The starting design was a 74-residue minibinder that laid two helices against a phage tail tube assembly chaperone. All structures and binding effects described here were predicted computationally, and none was measured in an experiment.

Target sequence: MEKIKVDASLFGIKQPIAVKPTVRVTYKLNQLMKQALEASLVTDDTPIDDNDAQGKFVEAIDQETEFINGAIKFIAQLLHIDEDRIWDNATEEEIGAYLSYLRSRMSGISEKEAQEALKATDESPKSVAEKSAKESGNSNKK

Starting design: DKKLRKKREEFRKAAEAFLDAGEVLDDSIKNRDSEPAIKKAQLDFANGFGDFWSAYLELLREFPAYLIKRYFNN

The binder's second helix made most of the contacts, setting F45, F49, F52 and W53 against a largely nonpolar helical surface that included target M33, A36, L37, F67 and G96. Its first helix ran past target L37, S40 and D44 and reached the loop around target I48. Each variant was built on the best design so far, called the incumbent, and compared with it.

## Variant 1: A46E

Binder A46, in the second helix, lay against target R103 and S104, and its backbone hydrogen-bonded to target S100. Glutamate here was expected to hurt severely, and the starting design was kept. No reliable bound arrangement emerged. The site probably has too little room for a long, charged side chain, even with an arginine nearby.

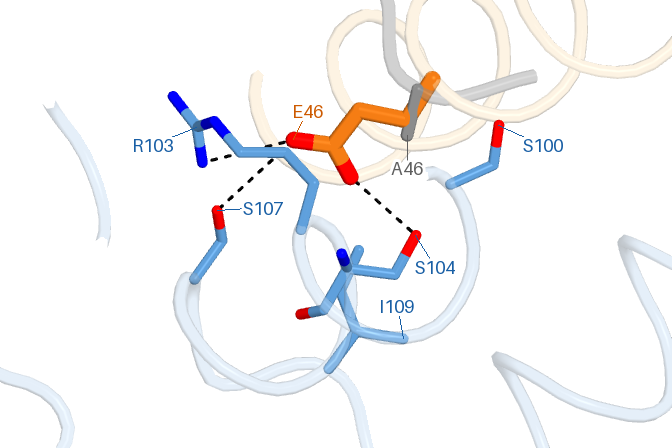
Binder A46E near target S100, R103 and S104, with the old side chain in gray, the new one in orange and target residues in blue. Only one of the repeated predictions is pictured each time, with dashes for its possible hydrogen bonds; the text counts only contacts that most of the models share.

## Variant 2: A17G

Binder A17, in the first helix, had no consistent contact with the target. The substitution was predicted to be neutral and was not kept. Glycine found no lasting partner either, and any flexibility it added to the helix apparently mattered little.

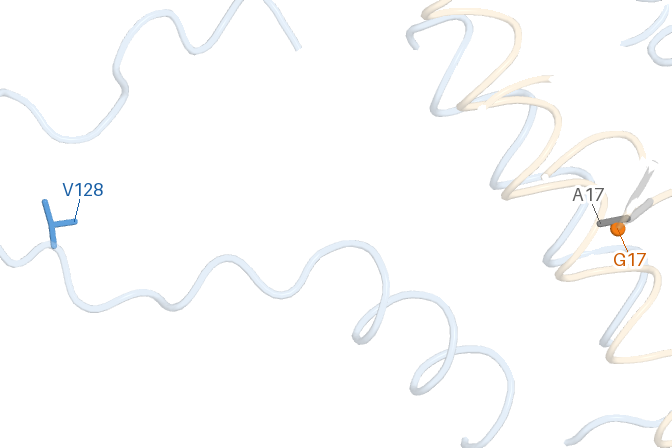
Binder A17G, shown with target V128.

## Variant 3: R8N+F49M

In the first helix, binder R8 hydrogen-bonded to the backbone of target T43, D44 and T46 and lay against D44 and I48. In the second, binder F49 nestled among target M33, A36, F67, G96 and L99. The variant was expected to be a far weaker binder and was dropped. It could not be placed on the target with confidence. Losing a well-enclosed aromatic ring is a plausible cause, but the two effects were not separated.

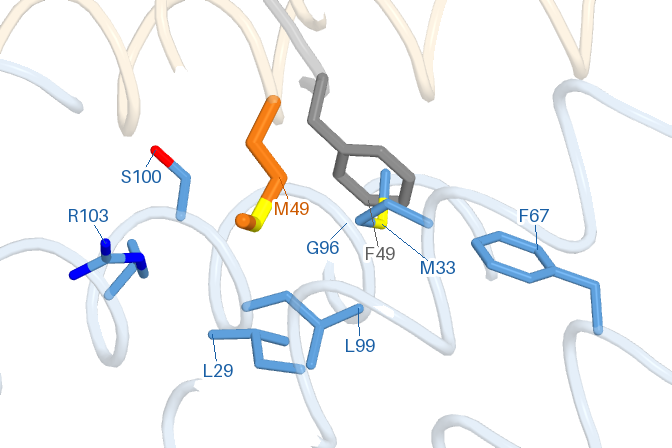
Binder F49M among target residues including M33, F67, G96 and L99.

## Variant 4: W53T

Binder W53, in the second helix, rested on target A36, F67 and G96 and hydrogen-bonded to the backbone of target E92. Threonine was predicted to be strongly deleterious, so the incumbent stood. The modelling gave no dependable complex. A small, branched side chain presumably could neither fill the indole's space nor reach its hydrogen-bond partner.

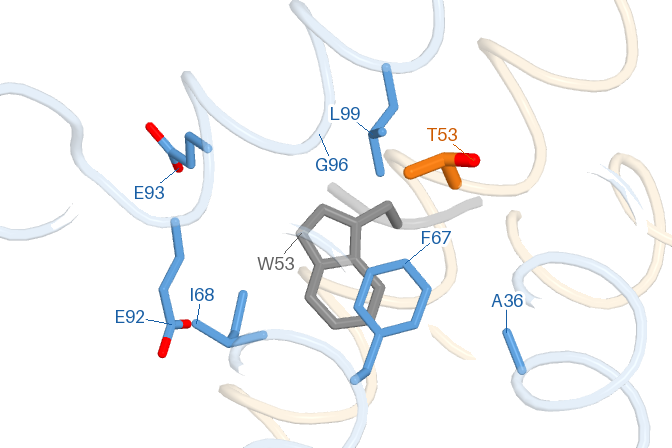
Binder W53T beside target A36, F67, E92 and G96.

## Variant 5: L43Q

Binder L43, in the second helix, touched target I109, a loop residue. Glutamine was expected to make little difference and was not adopted. It still met target I109, which suggests that this contact does not require a fully nonpolar side chain.

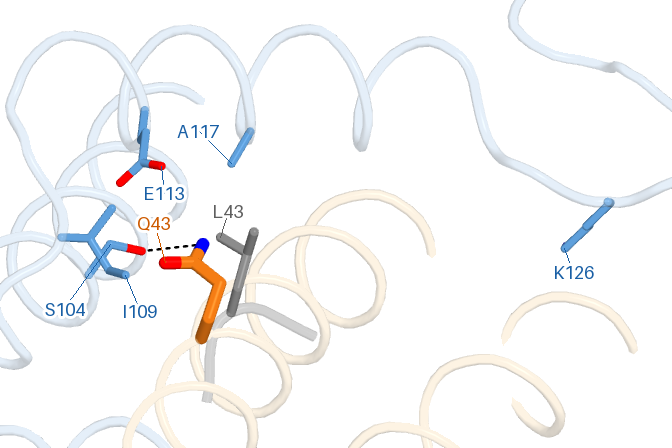
Binder L43Q with target S104, I109, E113 and A117.

## Variant 6: W53E

This substitution replaced the binder tryptophan that contacted target A36, F67, G96 and the E92 backbone. A much weaker binder was expected, and the variant was discarded. As with threonine, its position on the target was uncertain. Both results point to a need for the large ring, and a negative charge near target E92 and E93 may have added a penalty.

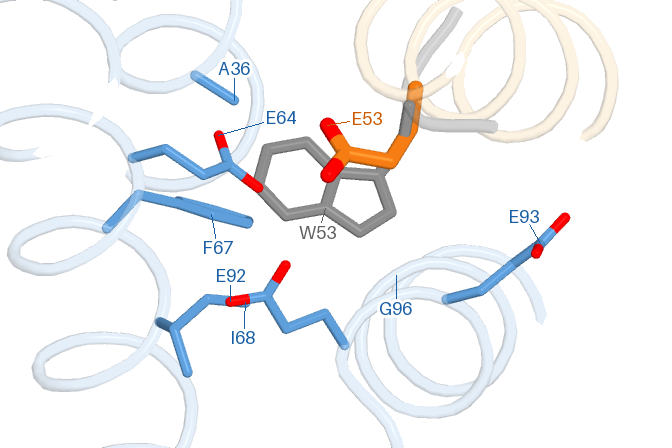
Binder W53E with target A36, F67, E92 and E93.

## Variant 7: R8Q

Binder R8 lay along target D44 and I48 and hydrogen-bonded to the target backbone at T43, D44 and T46. Glutamine was expected to help, and this variant became the incumbent. Binder Q8 retained only the contact with target I48. Elsewhere, binder Q42 gained a hydrogen bond to target R103, while binder L60 lost touch with target E64. The local contacts do not explain the gain, but the arginine's hydrogen bonds were evidently dispensable.

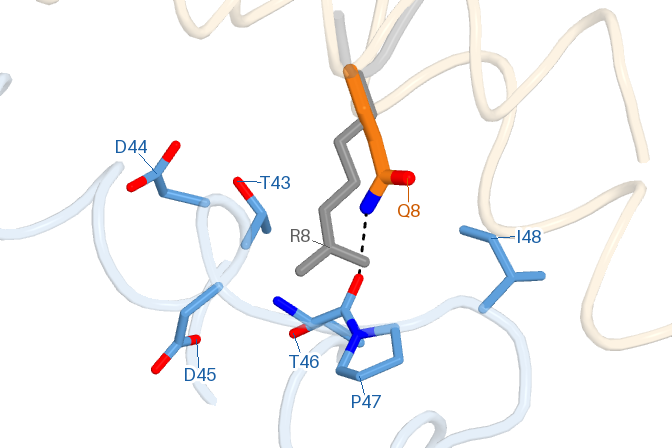
Binder R8Q alongside target residues T43 through I48.

## Variant 8: G50A+E58P

In the second helix, binder G50 only grazed target S100, and binder E58 had no regular target partner. Together the substitutions were predicted to be deleterious and were not retained. Binder A50 reached target T121, and new contacts formed around target N30 and K34, but binder Q42 and S54 lost their hydrogen bonds to target R103 and E93. Proline may have distorted the helix, or the added methyl group may have shifted its seating.

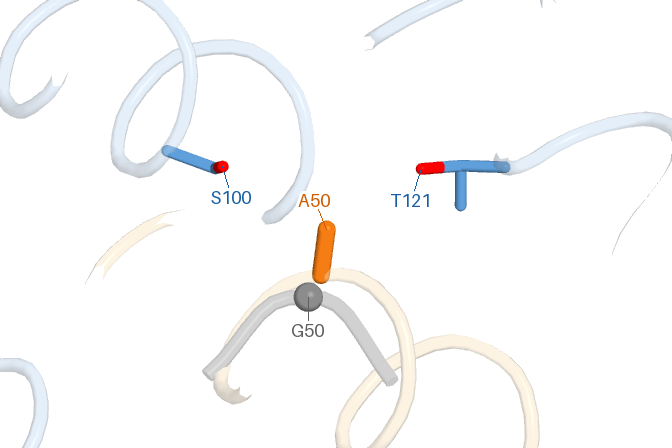
Binder G50A with target S100 and T121.

## Variant 9: F52M

Binder F52, in the second helix, covered target A36, L37 and S40. Methionine was expected to hurt badly, leaving the incumbent in place. It kept target A36 and L37 but no longer reached S40. A flexible chain probably could not reproduce the broad, flat face of the ring, despite being nonpolar too.

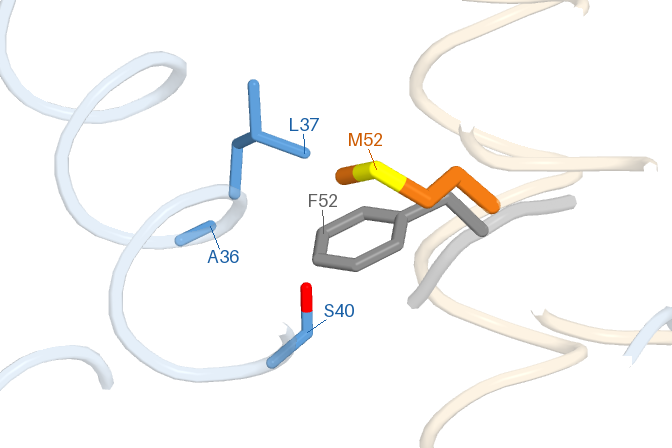
Binder F52M facing target A36, L37 and S40.

## Variant 10: R12L+L43P

Binder R12, in the first helix, formed a salt bridge with target D44, while binder L43 touched target I109. The pair was predicted to be highly deleterious and was set aside. Leucine only brushed target D44, and although proline still met target I109, binder Q42 and S54 lost their hydrogen bonds to target R103 and E93. Since glutamine had been tolerated at binder position 43, helix disruption by proline is a reasonable suspect. Removing a polar partner from target D44 may also have contributed.

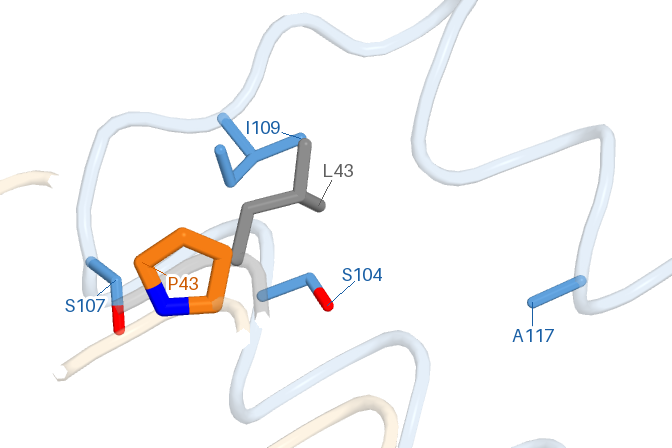
Binder L43P near target S104, S107 and I109.

## Variant 11: R12Q

Here the binder arginine that paired with target D44 was changed alone. Predicted binding was essentially unchanged, so arginine stayed. Glutamine hydrogen-bonded to both the side chain and the backbone of target D44, apparently making up for the salt bridge.

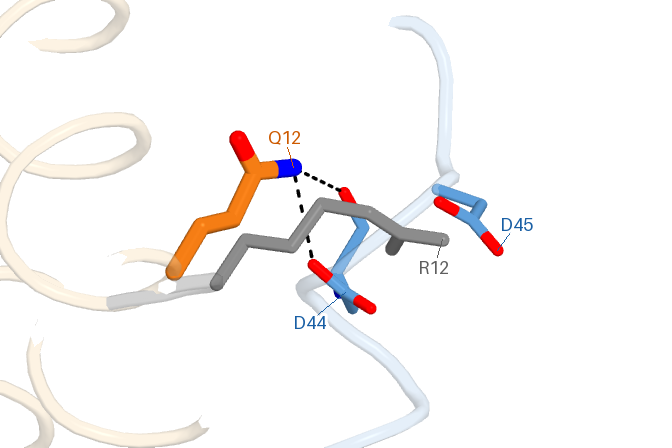
Binder R12Q with target D44 and D45.

## Variant 12: P64G

Binder P64, late in the second helix, leaned on target F57. The glycine variant was expected to be a stronger binder, and the incumbent now carried R8Q+P64G. Glycine scarcely reached target F57, but neighbouring binder F63 gained a contact with target A53. Removing a rigid proline may have let this stretch of helix settle more comfortably.

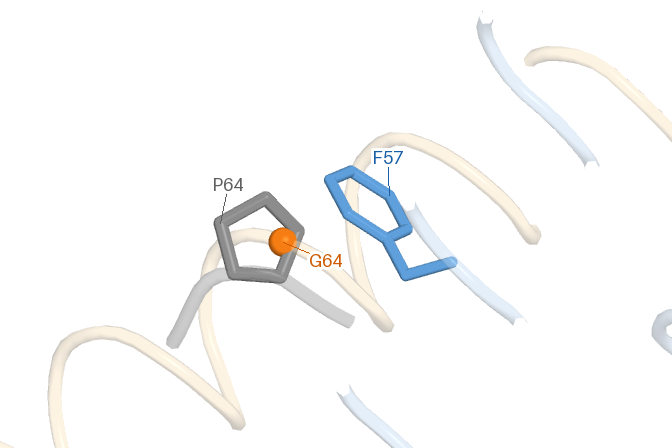
Binder P64G next to target F57.

## Variant 13: F63H

Binder F63, in the second helix, sat among target T43, T46, A53 and F57. Histidine was expected to hurt greatly and was rejected. It touched target I48 and F57 and hydrogen-bonded to the backbone of target A53. Farther away, binder F49 and W53 both lost contact with target A36. A polar ring may have suited this site poorly and shifted the central packing.

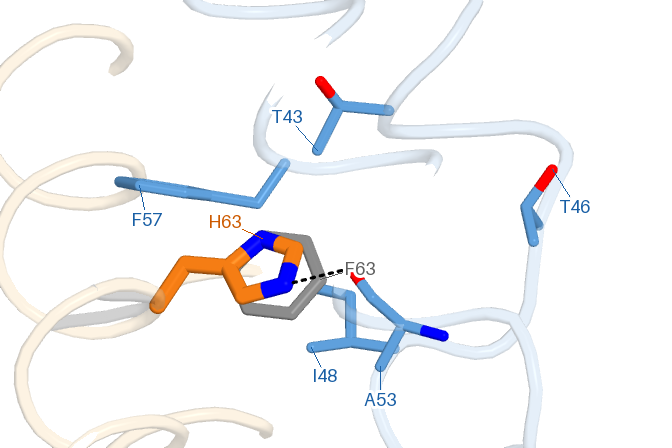
Binder F63H among target T43, T46, I48, A53 and F57.

## Variant 14: F11K+F63L

Binder F11, in the first helix, lay against target S40 and D44, and binder F63 against target T43, T46, A53 and F57. The combination was predicted to be beneficial, and both substitutions joined the incumbent. Lysine hydrogen-bonded to the side chain and backbone of target S40 and formed a salt bridge with target D44, as binder R12 lost its own. Leucine kept only target F57. Lysine plausibly suited that polar, acidic patch while leucine preserved a nonpolar contact, but neither was tested alone.

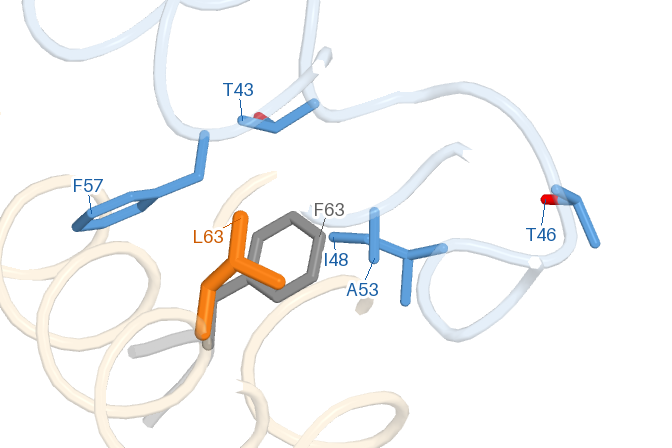
Binder F63L with target T43, T46, A53 and F57.

## Variant 15: Q42H

Binder Q42, in the second helix, hydrogen-bonded to target R103 and S107 and rested against the latter. Histidine was expected neither to help nor to hurt, and glutamine remained. The same contacts formed, probably because both side chains can donate and accept hydrogen bonds.

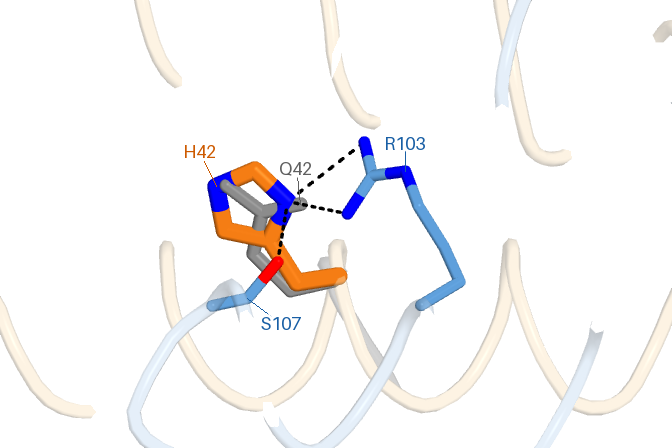
Binder Q42H beside target R103 and S107.

## Variant 16: F18L

Binder F18, in the first helix, spanned target M33 and L37. With leucine, the design was expected to be a weaker binder, so the incumbent held. Leucine touched only target L37, and binder D1 and L4 lost contacts with the target loop at I48 and D49. The smaller side chain seemed unable to cover the whole nonpolar patch.

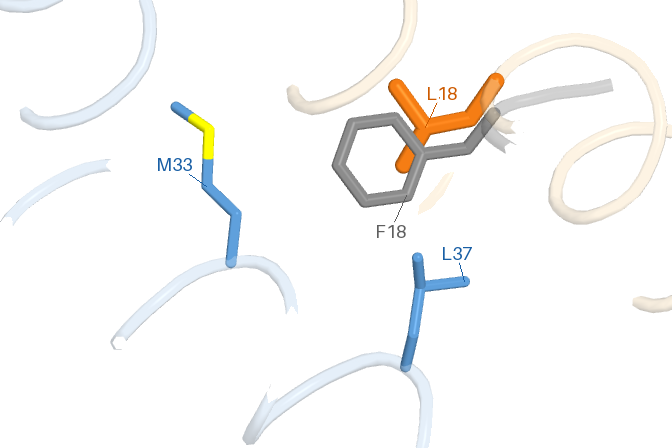
Binder F18L with target M33 and L37.

## The final design and what the target favors

The best design carried R8Q+F11K+F63L+P64G. It was expected to be a far stronger binder than the starting design, and its interface was predicted with confidence.

Final design: DKKLRKKQEEKRKAAEAFLDAGEVLDDSIKNRDSEPAIKKAQLDFANGFGDFWSAYLELLRELGAYLIKRYFNN

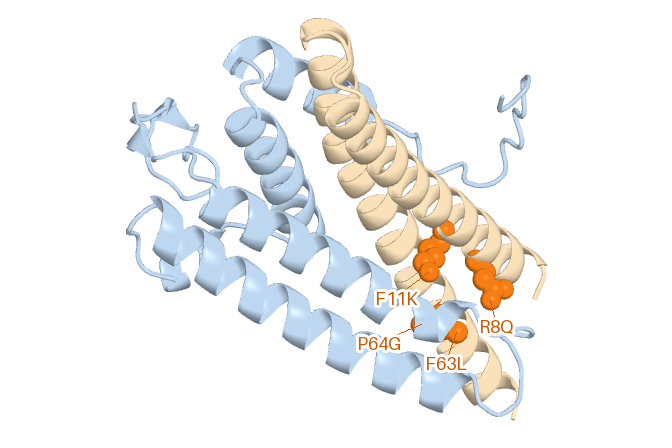
The final complex, with the target in pale blue, the binder in pale orange and side chains that differ from the start as orange spheres.

The predictions favor large aromatic side chains against the target's nonpolar helical surface. Single substitutions supported binder F18, F52 and W53, while the case for binder F49 rested on its contacts and a paired substitution. Nearby, binder position 46 appears to need a small residue.

Toward target S40, D44 and the adjoining loop, the predictions favor polar binder residues: glutamine at 8, arginine or glutamine at 12, and lysine at 11, which was tested only with leucine at 63. Near target F57, they favor a nonpolar residue at binder position 63 and glycine over proline at 64. Binder positions 42 and 43 tolerated histidine and glutamine, respectively. The changes to avoid, according to the predictions, are shrinking the central aromatics, placing glutamate at binder position 46 or histidine at 63, and probably introducing proline into the second helix.